# Binder substitutions against the TGS domain of threonine–tRNA ligase

The target is the TGS domain of threonine–tRNA ligase from Delftia acidovorans.

Target sequence: MIHITLPDGSQREYPGPVTVAEVAASIGTGLAKAALAGKVGTGDDAKVVDTSFVINKDMPLSIVT

Starting binder: MSEAEAERIFEKMVRFMAEQGLPDDATGFYLLLQRLRSGGGDASPEDRREFERIVALDDPSDADLRRLVAIQRRANARRRARIAAARRAS

Modelled complex:
Amino acid sequence: MIHITLPDGSQREYPGPVTVAEVAASIGTGLAKAALAGKVGTGDDAKVVDTSFVINKDMPLSIVT
Amino acid sequence: MSEAEAERIFEKMVRFMAEQGLPDDATGFYLLLQRLRSGGGDASPEDRREFERIVALDDPSDADLRRLVAIQRRANARRRARIAAARRAS
């Protein structure tokens, strides 16, 4: 299971690797429609990746709009 | 609030954050909208009332949208604190 932590502190669980786009869609179509990128990681290690980026381990994610 | 109201205010907030150069916290805002529509969320009673008042406005002002940003920030902080407290109790 992959645990993705969202900005409000909640977690979503996925059975395997998942793209930023797929996470946005799983949250809601309004967010998926607005999504341009994802910010992955924490603090100074955070980086912006495109929506096709595959998340393959536990990490925080914020959908960039 | 209705689904249409939530969708409309989400779109306005996304534009507002971009226009004002605010941090893009659209994910947290969208999640708060979902929780408030379900009767939940971690907003205080006062913040919930103000949130609902602003969402019902036909043309909310920049000041109204800044209030929503502040409410979202407080609600997220309350949620994070609640999650942390639950982990300590387990």
């Amino acid at each position: 299971m992959i645990h993705i932590t969202l900005p409000d502190g909640s977690q979503r669980e996925y059975p395997g690797p998942v793209t930023v786009a797929e996470v946005a869609a799983s949250i809601g179509t309004g967010l998926a429609k607005a999504a341009l990128a994802g910010k992955v990681g924490t603090g100074d290690d955070a980086k912006v990746v495109d929506t096709s980026f595959v998340i393959n381990k536990d990490m925080p994610l914020s959908i960039v709009t | 609030m209705s689904e249409a109201e939530a969708e409309r205010i989400f779109e306005k907030m996304v534009r507002f954050m971009a226009e004002q150069g605010l941090p893009d916290d659209a994910t947290g805002f969208y999640l708060l909208l979902q929780r408030l529509r379900s009767g939940g969320g971690d907003a205080s009673p006062e913040d919930r009332r103000e949130f609902e008042r602003i969402v019902a406005l036909d043309d909310p002002s920049d000041a109204d949208l800044r209030r929503l940003v502040a409410i979202q920030r407080r609600a997220n902080a309350r949620r994070r604190a609640r999650i942390a407290a639950a982990r300590r109790a387990s």

All structures and effects on binding here are computed from modelled interfaces, not measured.

## Helices 1, 2 and 4 of the binder

Round 1. The starting binder is the first template, meaning the best design so far. What do the substitutions F10M, Y30I and Q34Y do to it?

Result: Predicted binding is much weaker. In the template, F10 on helix 1 rests against target L31 and A34. On helix 2, Y30 covers target I27, G28, G30 and L31, and Q34 hydrogen-bonds to the backbone of target I27. The variant has no reliable pose. Flat aromatic rings may suit this glycine-rich patch, but the three effects cannot be separated.

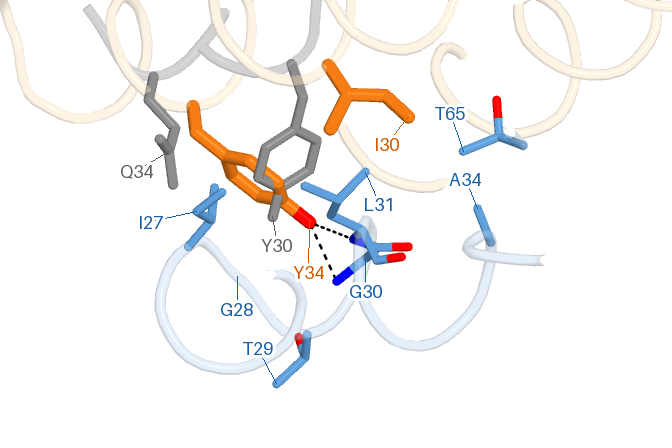
Y30I and Q34Y near target I27 to L31, with old side chains gray, new ones orange and target residues blue. Throughout, dashed lines are the polar contacts of just the one model drawn; the text goes by what most predictions agree on, which may be fewer bonds.

Round 2. How does the template fare with T27F, R35N and R79K?

Result: The set is predicted to be severely damaging. Binder T27 touches target P7 and hydrogen-bonds to the backbone of target I63, while binder R35 (helix 2) and R79 (helix 4) form salt bridges with target D8. Phenylalanine has no hydroxyl and asparagine no charge, which may be why no dependable complex emerges.

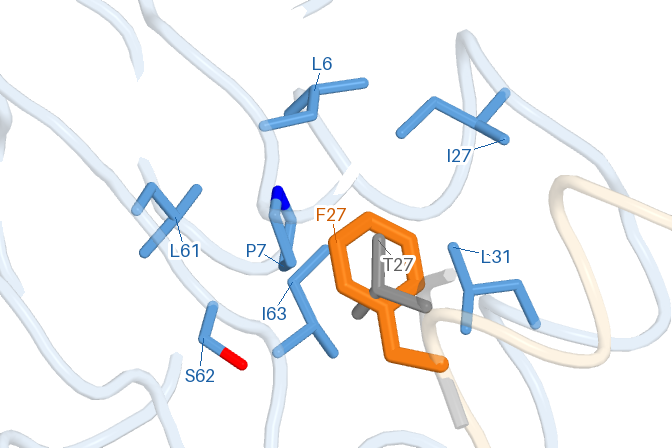
T27F among target L6, P7, S62 and I63.

Round 3. What happens with R79H alone?

Result: By the model, the design is far less likely to bind, and its placement is uncertain. Histidine is shorter than arginine and mostly neutral, so in this template it probably cannot make up for the salt bridge to target D8.

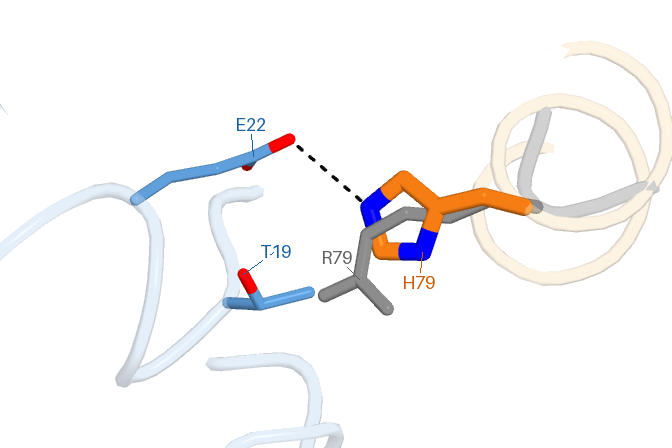
R79H with target T19 and E22, the old binder overlaid on the new pose.

## Helix 2 and the target's strands and loops

Round 4. What is the effect of A26T, early in helix 2?

Result: The substitution is predicted to be advantageous, and it enters the template. Binder A26 simply lies against target T65, whereas threonine keeps that contact and adds a hydrogen bond. Nearby, binder D24 trades its hydrogen bonds to T65 for a salt bridge with target K39 and a bond from its own backbone to target S62. The gain may come from the new hydroxyl, this rearrangement or both.

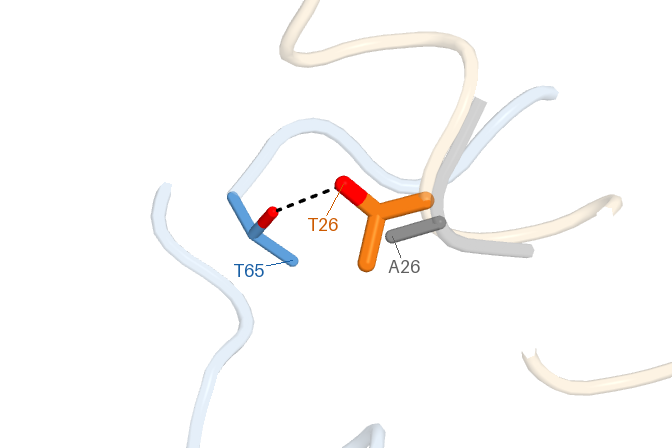
A26T beside target T65.

Round 5. What follows from L22D, T26P and R80A?

Result: Predicted binding weakens sharply, leaving no trustworthy pose. Binder L22, in a loop, has no lasting target contact. Proline removes the hydroxyl that bonds to target T65, and alanine removes the arginine that bonds to the backbone of target P7 and lies over D8 and G9. Either loss could matter.

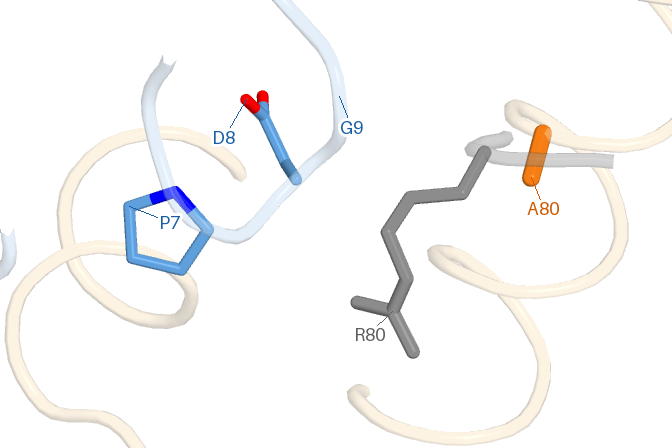
R80A beside target P7, D8 and G9.

Round 6. How do T27H, R79Y and R80Y perform together?

Result: They are predicted to be highly damaging, and the binder finds no definite position. Rings replace a small threonine at the backbone of target I63 and two arginines at the target's P7–D8 loop. Crowding and lost positive charge are plausible causes.

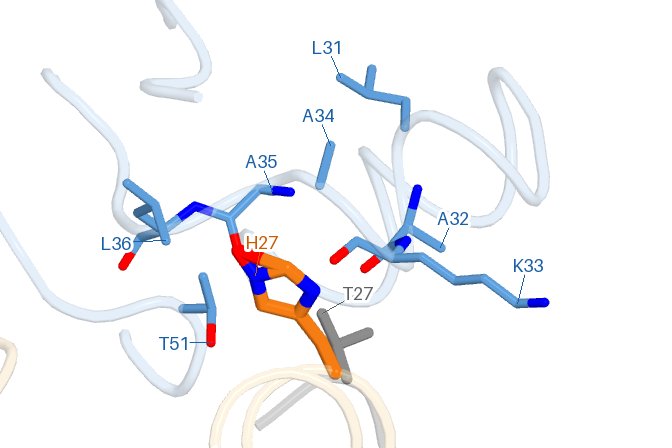
T27H with target L31 to L36 and T51, the old binder overlaid on the new pose.

Round 7. What does L31A do in the middle of helix 2?

Result: The model makes this design much less likely to bind and cannot place it reliably. Binder L31 sits against target L6 and D8. Since nothing else changes, leucine's nonpolar bulk appears important, perhaps for filling space that alanine leaves empty.

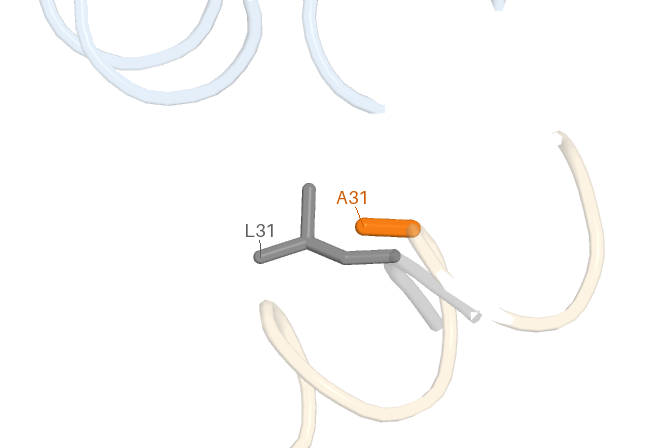
L31A, the old binder overlaid on the new pose, with no target residue near enough to draw.

Round 8. What about Q34M, one turn further along?

Result: Predicted binding is weaker. Methionine cannot reproduce glutamine's hydrogen bond to the backbone of target I27 and finds no steady partner. Binder D24 also loses target K39 and S62. New bonds from binder D24 and Y30 to the backbones of target T65 and G30, respectively, apparently do not compensate.

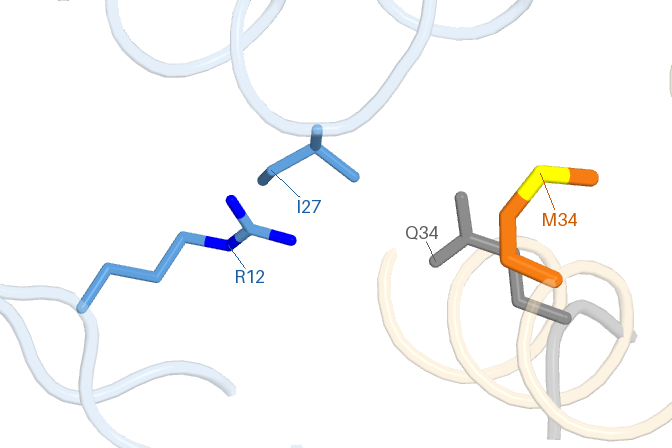
Q34M near target R12 and I27.

## The target's D8 loop and its surroundings

Round 9. How does the template respond to F10L, T26Q and R79H?

Result: The combination is predicted to be very damaging, with no credible pose. It removes the ring against target G30, L31 and A34, lengthens the partner of target T65, and gives up a salt bridge to target D8. Round 3 suggests that R79H could be sufficient cause.

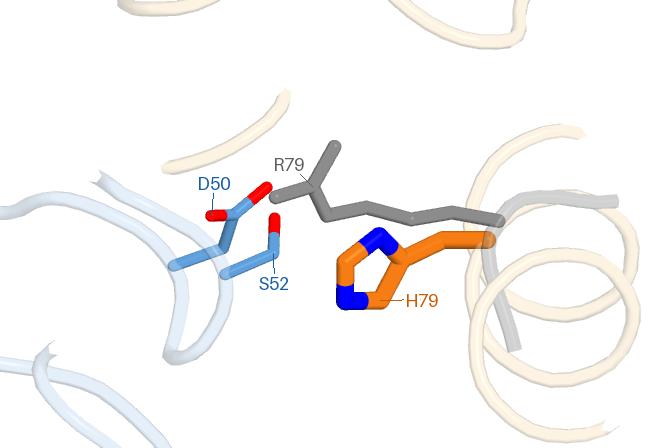
R79H with target D50 and S52, the old binder overlaid on the new pose.

Round 10. What comes of D24N, R79Y and R80F?

Result: Predicted binding is far weaker, and the complex is poorly defined. Binder D24 and R79 lose the charges that pair with target K39 and D8, and phenylalanine cannot inherit the hydrogen bond to the backbone of target P7. These polar losses may add up.

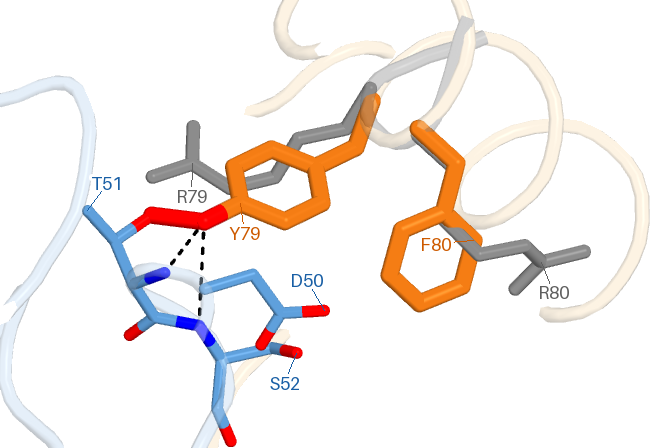
R79Y and R80F with target D50, T51 and S52, the old binder overlaid on the new pose.

Round 11. Where do L31T, R79N and R80A lead?

Result: The design is much less likely to bind, by the model. All three side chains shrink where the template meets target L6 to G9. They may no longer reach it, though there is no reliable pose to confirm this.

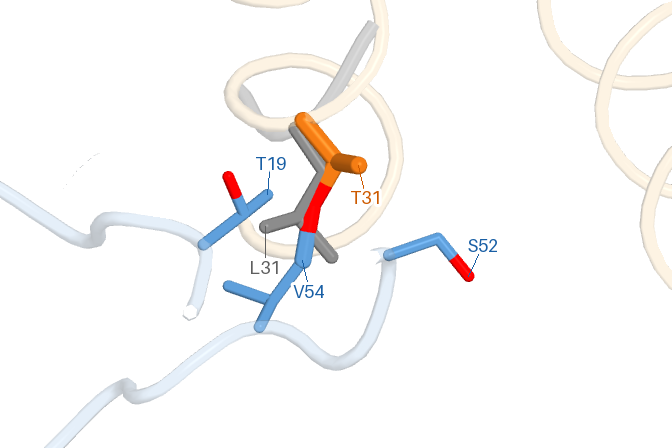
L31T with target T19, S52 and V54, the old binder overlaid on the new pose.

Round 12. What do D25E, Q34E and R79H do together?

Result: Predicted binding is much stronger, and all three join the template. Binder E34 forms a salt bridge with target R12 in place of glutamine's bond to target I27. Binder H79 stays against target D8, hydrogen-bonding to its backbone instead of pairing with its charge. Binder position 25 has no steady contact before or after. Elsewhere, binder P23 gains packing and a backbone hydrogen bond with target T65, while binder F10, D24 and Y30 let go of target A34, S62 and G30, respectively.

Because R79H alone is predicted to be very damaging in round 3, its effect seems to depend on the surrounding sequence. The new salt bridge may help, but no variant isolates it.

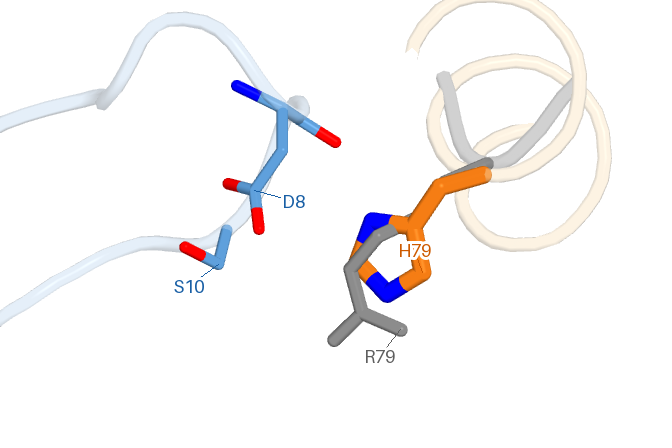
R79H beside target D8 and S10.

Round 13. What is the effect of D24Q, N76E and I83Y?

Result: They are predicted to be strongly damaging, and no clear pose remains. Glutamine lacks the charge that pairs with target K39. Glutamate at binder position 76 may repel its neighbour, target D8, and tyrosine may be too large where binder I83 meets target G9.

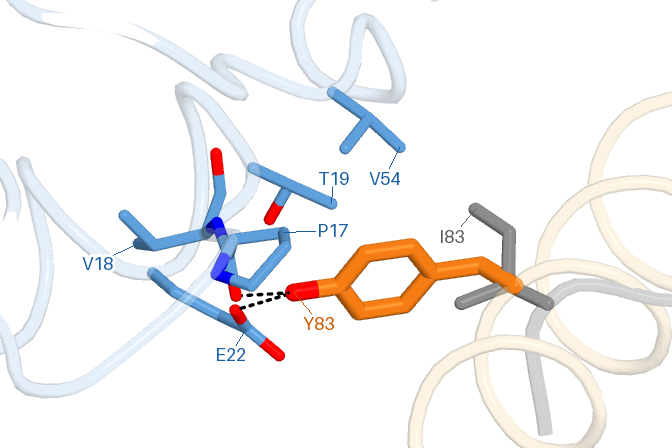
I83Y with target P17, V18, T19, E22 and V54, the old binder overlaid on the new pose.

Round 14. How do V14N, L31H and E34D fare?

Result: Predicted binding is far weaker, with no settled placement. Polar residues replace binder V14, against target A34, and binder L31, against target L6 and D8. Aspartate keeps the charge of binder E34 but may fall short of target R12. Any of these could contribute.

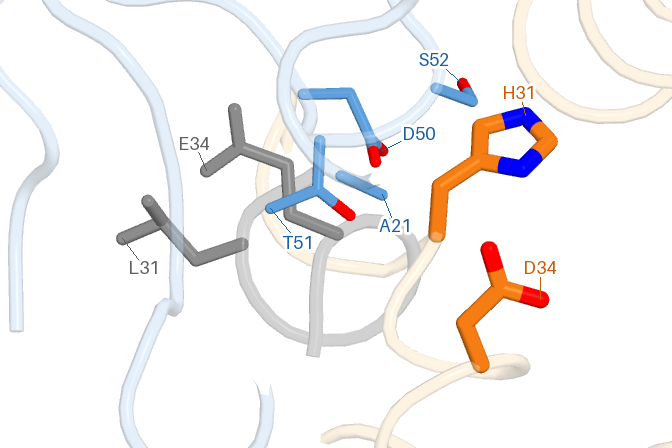
L31H and E34D with target A21, D50, T51 and S52, the old binder overlaid on the new pose.

## The ends of helix 2 and the periphery

Round 15. What does A43I do in a binder loop?

Result: It is predicted to be tolerated, with about the same outcome, so the template keeps A43. Neither side chain holds on to the target. Binder T27 and Y30 pick up contacts with target S62 and G30, and binder P23 loses its packing against target T65, to no clear net effect.

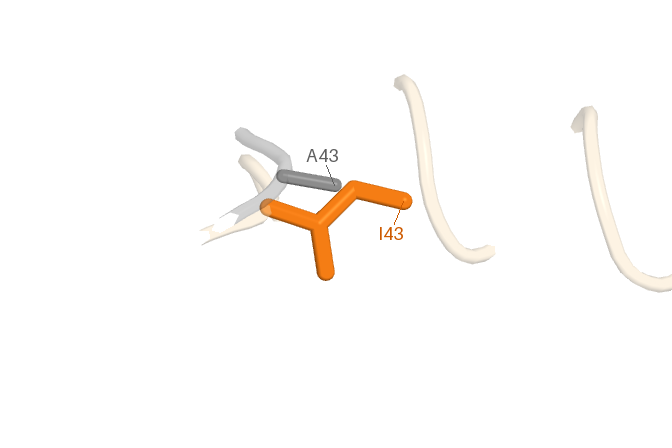
A43I, with no target residue near enough to draw.

Round 16. What happens with T26A, S38E and H79Y?

Result: By the model, the design is less likely to bind. Binder A26 and Y79 still touch target T65 and D8, but neither keeps its predecessor's hydrogen bond. The bridge from binder E34 to target R12 also disappears, while binder position 38 remains without a steady partner. This agrees with round 4 on the value of T26, without isolating it.

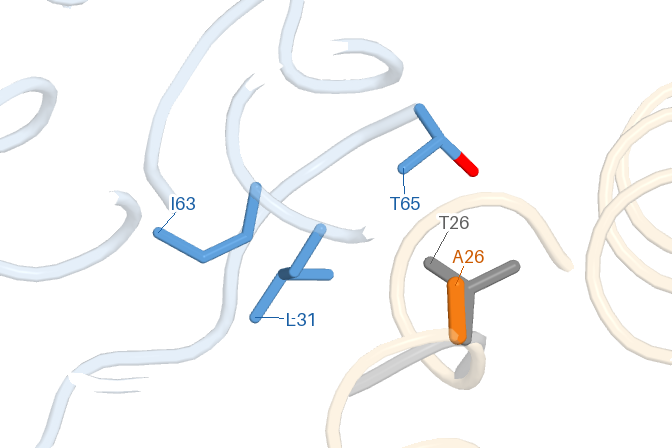
T26A near target L31, I63 and T65.

Round 17. How does the template respond to E11R, D24E and S38R?

Result: The set is predicted to be damaging. Binder E24 loses the salt bridge to target K39 and only grazes target S62, I63 and V64, suggesting that length matters as well as charge. Binder positions 11 and 38 have no steady contacts in either form, though the arginines could act indirectly.

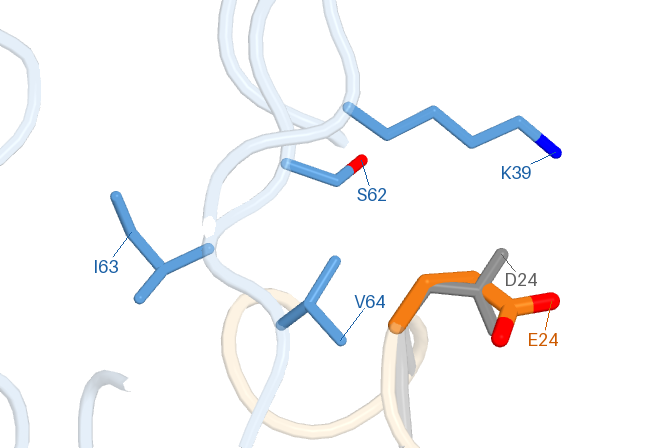
D24E near target K39, S62, I63 and V64.

Round 18. What follows from E7D, R37M and E52D?

Result: Predicted binding is slightly stronger, and the substitutions are kept. These positions, on binder helices 1, 2 and 3, make no lasting target contact before or after, so the contacts do not explain the small gain.

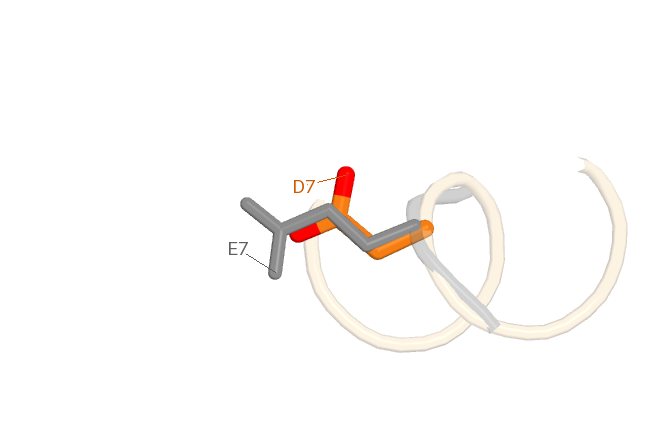
E7D, with no target residue near enough to draw.

## The whole interface

The best design comes from round 18 and carries E7D, D25E, A26T, Q34E, R37M, E52D and R79H. Its interface is modelled with confidence, and its predicted binding is much stronger than that of the starting binder.

Final binder: MSEAEADRIFEKMVRFMAEQGLPDETTGFYLLLERLMSGGGDASPEDRREFDRIVALDDPSDADLRRLVAIQRRANARHRARIAAARRAS

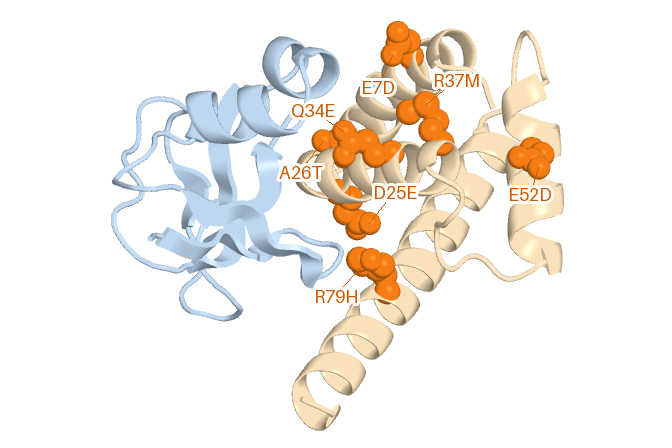
The final complex, with the target pale blue, the binder pale orange and side chains that differ from the start as orange spheres.

The predictions favor a binder that surrounds the target's P7–D8 loop with positive and hydrogen-bonding side chains. Binder R35 pairs with target D8, binder N76 lies against it, and binder H79 and R80 bond to the loop's backbone. Histidine at 79 is favored only in designs that also carry E25, T26 and E34. The bridge from binder E34 to target R12 appears in round 12 but is not among the final contacts, so its importance is uncertain.

Along the target's C-terminal stretch, the predictions favor short polar side chains: binder T26 for target T65, T27 for the backbone of target I63, and D24 for nearby target K39. Binder P23 adds backbone bonds to T65. Nonpolar packing comes from binder L31 at target L6, I83 at target G9, and F10, V14 and Y30 across the target's I27 to A34 region.

The predictions argue most directly against alanine at binder position 31, methionine at 34, and R79H on its own. Combined substitutions also warn, less specifically, against rings at binder position 27, removing the aromatics at 10 and 30, neutralizing or lengthening D24, replacing R80, and placing an acid beside target D8.